# Reviewing a minibinder against 2-iminobutanoate/2-iminopropanoate deaminase

The binder covered a largely hydrophobic surface on 2-iminobutanoate/2-iminopropanoate deaminase from leotiomyceta. A leucine-rich helix lay on one side, an acidic loop and helix on the other, and strands ran between them. All structures and outcomes here were computed, and none was tested by experiment.

Target sequence: MAEYTSPLNAFGIKSFNSPGLGEKLSNLLHISSAVIIPSNVRTVVTSGTTGYDENMCYPKDLTEEIMNAFANVEAALQSAGVKDGFRSVYQMTSYHVTDFGDADMEALDKAVEKYFGKNRPAWAGIGVAALYGGARIEITAWAALEPVT

Starting binder, a helical protein of 92 residues: SRRRHRKRAEKLYKRLRKIAKEEAKRGGSSALFQLLRLLSKALKLLKAGDVSEIFREHIEVFSDPEFQSQFSKEVRDALNAFLKALKEFANS

Structure prediction before any mutation:
Amino acid sequence: MAEYTSPLNAFGIKSFNSPGLGEKLSNLLHISSAVIIPSNVRTVVTSGTTGYDENMCYPKDLTEEIMNAFANVEAALQSAGVKDGFRSVYQMTSYHVTDFGDADMEALDKAVEKYFGKNRPAWAGIGVAALYGGARIEITAWAALEPVT
Amino acid sequence: SRRRHRKRAEKLYKRLRKIAKEEAKRGGSSALFQLLRLLSKALKLLKAGDVSEIFREHIEVFSDPEFQSQFSKEVRDALNAFLKALKEFANS
Repeated sequence: MAEYTSPLNAFGIKSFNSPGLGEKLSNLLHISSAVIIPSNVRTVVTSGTTGYDENMCYPKDLTEEIMNAFANVEAALQSAGVKDGFRSVYQMTSYHVTDFGDADMEALDKAVEKYFGKNRPAWAGIGVAALYGGARIEITAWAALEPVT
Repeated sequence: SRRRHRKRAEKLYKRLRKIAKEEAKRGGSSALFQLLRLLSKALKLLKAGDVSEIFREHIEVFSDPEFQSQFSKEVRDALNAFLKALKEFANS
């Protein structure tokens, strides 16, 4: 495993990629092969969070729904004290009921560009048959919280 | 011509994406999700005619035996056809 410099280093978290394939996947997909979380790192974990709007409805447009899901996760993290939202996420899982078309992947790329900065979390995405209420995406995130001084 | 090679690669992209998408619906995996993300990025580079280091990195990942071992024979065969077309485009 090859360690590299990441924004998560500010929390004492170390980020690693497997030589060769892992490094290439990290460069192309903005993920890490693994992270090491020291025992003293405080963690905020979100519940599974979908892309509902202010009316608790899912937008018809898939890109809007995906961006809402990221925004809702970021808001939950920030309300728990994770100031930088996704830039402090070290692990995430996303669940997808999409048909995995080009629009789906472009929307995810847009969300990565908006929310990750230079962060590359350990990220698993998986297709599922359905999500509650007809949601097309659900995200759980694990983020580092600043230490208590 | 470079245009002819690009059109062939785009056609094989569409076939591969369809096969991978159908397999992901039957039983999703993180590897198929990664493949679909990489394919979308590779298509953007292909349409732009971009044969830079990032394009070559996609070819390296697609060629990697460890990466390929995560997929069914049907997906691997379609991936290898697409990969051949990408290499031909890069050399045109």

In the starting model, binder helix 2 lay at the centre of the site, with F33 against target H96, F100, M105, L108, W123 and G125. Helix 1 faced target D99 and D102, while helices 3 and 4 covered the leucine-rich helix. Each design was compared with its parent, the best design up to that point.

## Design 1: S30N

With S30N, the modelled interaction got stronger. The serine in binder helix 2 had only grazed target A124, G125 and I126. Asparagine packed against A124 and hydrogen-bonded to the backbone of G125, so its longer reach and amide group probably suited this exposed strand. This design became the parent.

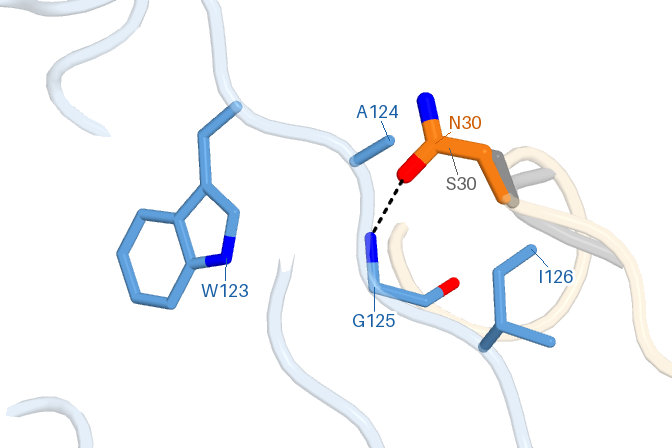
S30N beside target W123, A124, G125 and I126, with the old side chain in gray, the new one in orange and target residues in blue. Here and below, any dashes link polar atoms that lie close in one sampled model; the text counts only contacts that most of the models share.

## Design 2: N30Q

N30Q scored below the parent. Glutamine kept the contacts with target A124 and G125 and added a hydrogen bond to the W123 backbone, although binder E57 lost its bond to target N27. The extra length may have shifted the binder or cost more to hold in place. N30 stayed.

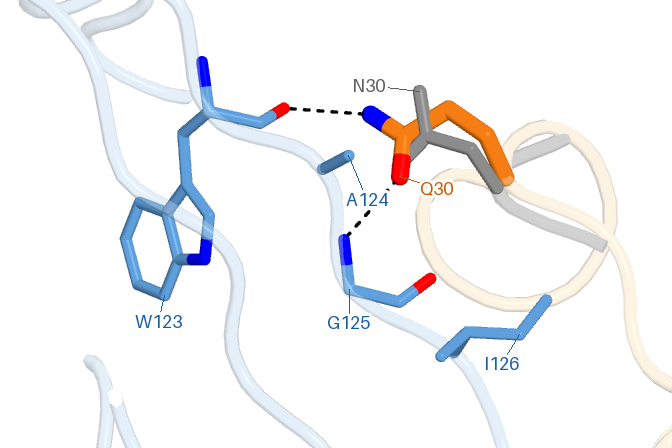
N30Q with target W123, A124, G125 and I126.

## Design 3: Q34G

Q34G weakened the modelled interaction and was dropped. The glutamine in helix 2 had rested on target L29, which glycine scarcely reached. Binder K41 gained contact with target L28, while E57 lost its hydrogen bond to target N27. Reduced cover for L29 and glycine's poor helix propensity were both plausible causes.

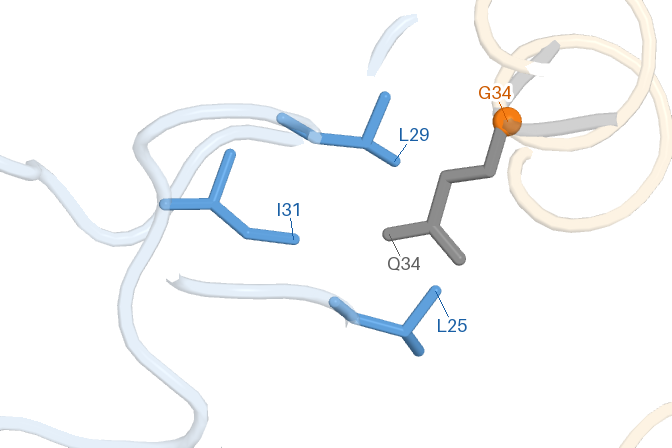
Q34G with target L25, L29 and I31.

## Design 4: E66K

E66K scored level with the parent and was not kept. Glutamate in helix 4 had lain against target L21, whereas lysine only brushed it. Neither that contact nor the sign of the charge appeared to matter much.

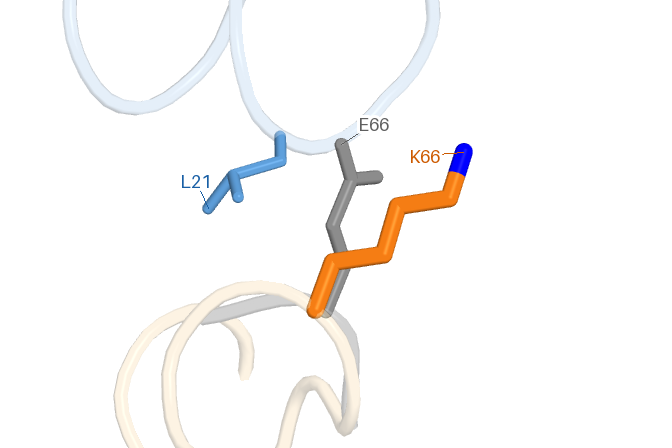
E66K with target L21.

## Design 5: L36W, K41R and E57K

Together, L36W, K41R and E57K scored below the parent. Tryptophan kept the leucine's contact with target F100 and added M105. Arginine hydrogen-bonded to the target L28 backbone and touched D109, but lacked the lysine's salt bridge to D109 and its packing on L29.

In helix 3, K57 gave up the glutamate's contacts with target K24 and N27 and only skimmed L28. The salt bridge to K24 moved from binder E60 to D64, and V61 left target L21. Placing a positive charge near K24 may have disturbed this flank, but no substitution could be blamed alone. All three were discarded.

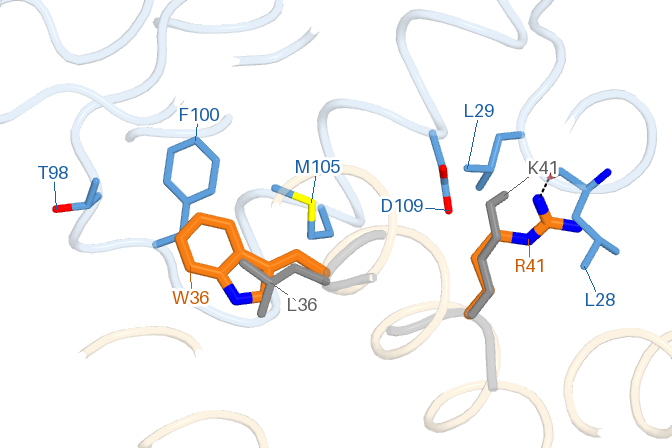
K41R and L36W with target L28, L29, T98, F100, M105 and D109.

## Design 6: Q34S, R37P and E57F

The modelled interaction got much weaker with Q34S, R37P and E57F, and the set was rejected. Serine lost contact with target L29. R37 had bonded to the L29 backbone, packed on L29, M105 and W123, and formed a salt bridge with D109; proline merely sat against F100 and M105. F57 retained only the contact with target L28.

Binder N30 also lost its hold on the strand, and F33 left target H96. Proline probably distorted the central helix besides removing a well-connected arginine, although its effect was not isolated.

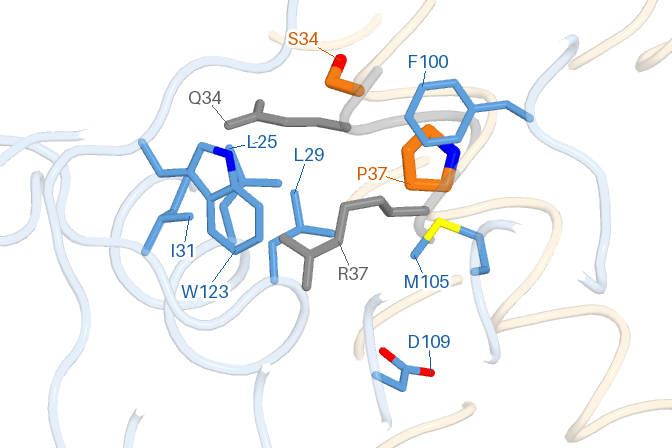
R37P and Q34S with target L25, L29, I31, F100, M105, D109 and W123.

## Design 7: R17Y

R17Y left the modelled interaction essentially unchanged. In the parent, this helix 1 arginine lay at the fringe of target F100, G101 and D102. Tyrosine packed on F100 and G101 and hydrogen-bonded to their backbone. The contacts did not explain the lack of a gain, and R17 remained.

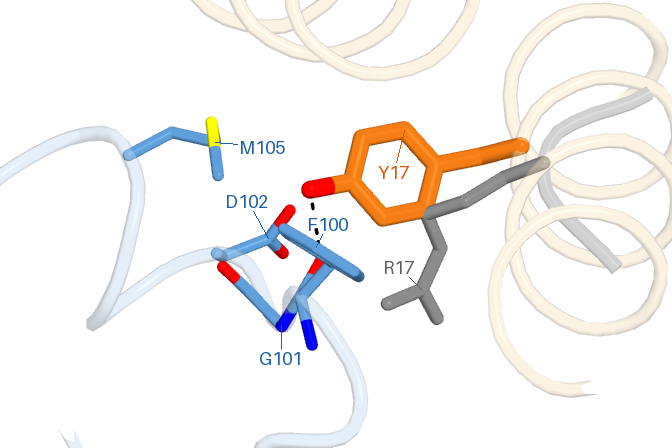
R17Y with target F100, G101, D102 and M105.

## Design 8: K41N

K41N scored about the same as the parent. The shorter asparagine gave up the lysine's packing on target L29 and its salt bridge with D109. That bridge seemed dispensable, perhaps because binder R37 also paired with D109. The lysine was retained.

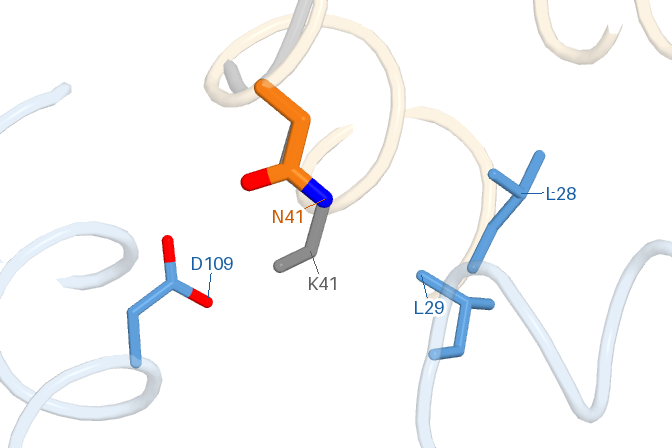
K41N with target L28, L29 and D109.

## Design 9: E66Q

E66Q made no appreciable difference to the modelled interaction and was set aside. Like lysine, glutamine loosened the contact with target L21. Negative, positive and neutral side chains had now fared alike here.

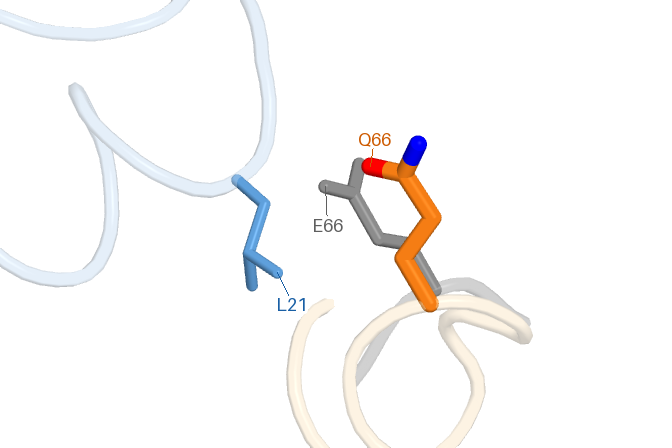
E66Q with target L21.

## Design 10: Y13L, L36K and I54L

The combination of Y13L, L36K and I54L scored on a par with the parent. L13 lost the tyrosine's hydrogen bond to target D102. K36 kept contact with target F100 and added M105, while L54 in helix 3 settled against target L28, which isoleucine had hardly reached. Binder K41 also gained L28, and E57 left target K24. Gains and losses may have cancelled, and none of the substitutions was adopted at this step.

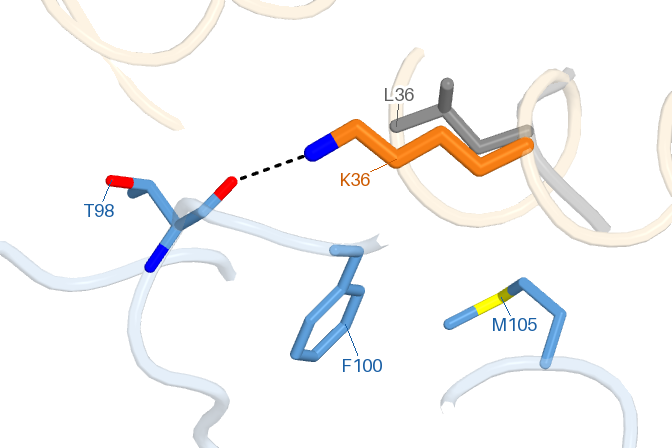
L36K with target T98, F100 and M105.

## Design 11: K21Q, L36K and E57M

The design carrying K21Q, L36K and E57M scored above the parent. Binder Q21 still touched target D99 but lost the lysine's salt bridge. K36 took over that bridge and packed on target M105, where the leucine had touched F100. M57 exchanged the glutamate's hydrogen bond to target N27 for packing, while still lying across K24 and L28. Binder R37 also reached target L108.

A flexible nonpolar side chain plausibly suited L28 and the aliphatic stem of K24. Still, no substitution was tested alone, and L36K had already appeared in a set that brought no gain. All three passed into the new parent.

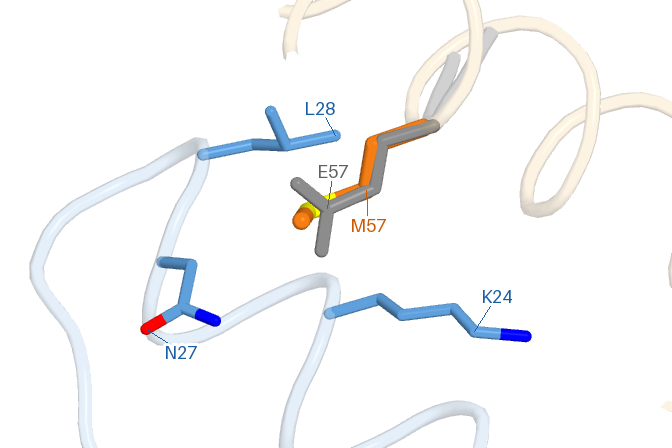
E57M with target K24, N27 and L28.

## Design 12: M57L

After M57L, the modelled interaction was about as strong as before. Leucine covered target K24 and L28 but missed N27. Binder K36 lost its bridge to target D99, and R37 left L108, suggesting that none of the lost contacts was essential. M57 stayed.

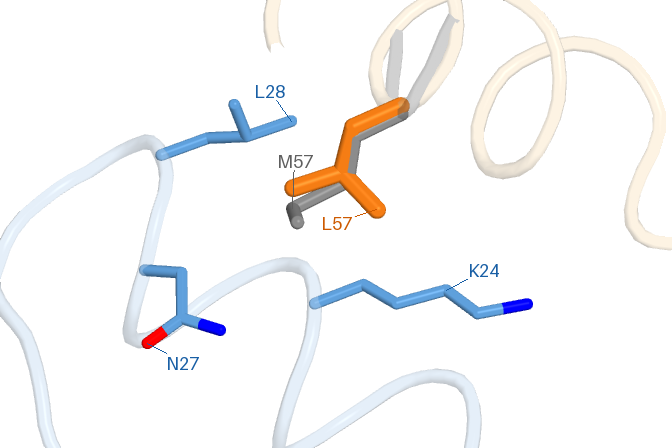
M57L with target K24, N27 and L28.

## Design 13: I19V, A24Q and V51T

I19V, A24Q and V51T together scored much like the parent and were not kept. Binder positions 19, in helix 1, and 51, in a loop, made no lasting target contact before or after. Q24 extended from helix 1 to target G127, beyond the alanine's reach, without evident benefit.

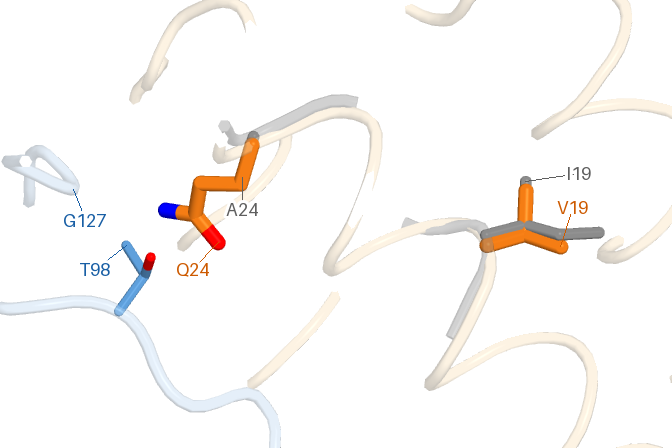
A24Q and I19V with target T98 and G127.

## Design 14: L16A, A24Q and F82Y

Combining L16A, A24Q and F82Y made the modelled interaction weaker. Binder Q24 touched target T98 and G127, and binder Q21 and K25 also met T98. However, the salt bridges from K36 to target D99 and from R37 to target D109 disappeared.

Positions 16 and 82, in helices 1 and 5, had no steady target contact in either form. Since A24Q had been tolerated in design 13, L16A or F82Y may have upset the binder's own packing. The parent was retained.

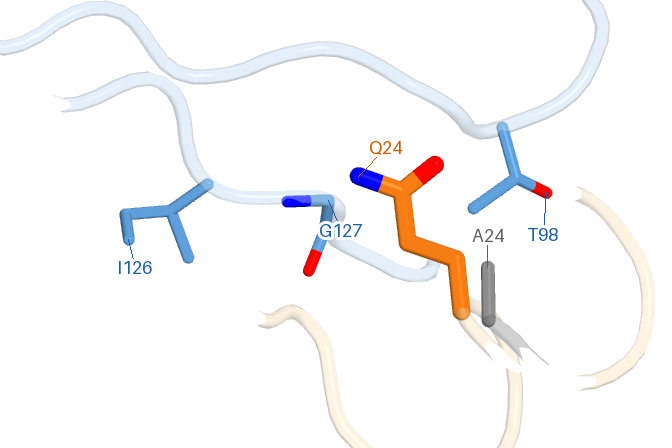
A24Q with target T98, I126 and G127.

## Design 15: H58I

H58I scored neither clearly above nor below the parent and was not adopted. Isoleucine in helix 3 lay on target L28, as histidine had. Binder K41 gained a hydrogen bond to the L28 backbone, while Q21 and K36 lost their contacts with target D99. Either side chain seemed adequate cover for L28.

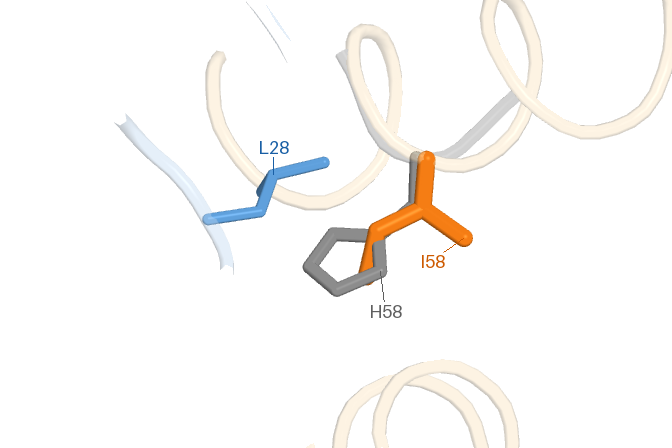
H58I with target L28.

## The resulting binder

Design 11 was the best overall, carrying K21Q, S30N, L36K and E57M. It scored above the starting binder, and its interface was predicted with confidence.

Final sequence: SRRRHRKRAEKLYKRLRKIAQEEAKRGGSNALFQLKRLLSKALKLLKAGDVSEIFRMHIEVFSDPEFQSQFSKEVRDALNAFLKALKEFANS

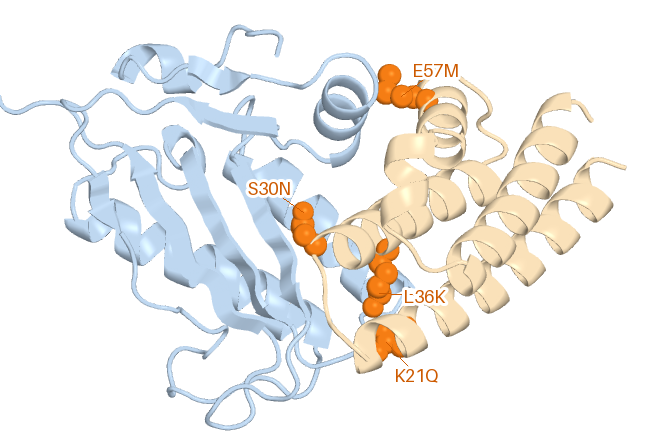
The whole final complex, with the target in pale blue, the binder in pale orange and side chains that differ from the start as orange spheres.

## What the predictions favored on this target

The predictions favored an intact helix 2 across the centre of the site. Binder N30 bonded to the target G125 backbone and gave the only gain traceable to a single substitution, outperforming both serine and glutamine. Q34 covered target L29, and the long, positive R37 linked L29 with D109. The aromatic F33 occupied the patch around target H96, L108 and W123, although it was never varied.

Over target K24 and L28, methionine or leucine at binder position 57 served equally well, as did histidine or isoleucine at 58. Lysine at 36 suited the neighbourhood of target D99 and M105, but its salt bridge came and went. Positions 17, 41 and 66 accepted changes with little effect.

The models argued against glycine at 34 and, less directly, against proline in helix 2, lysine at 57 and changes to the hydrophobic L16 and F82. Extra hydrogen bonds or peripheral contacts alone did not reliably strengthen the predicted binding.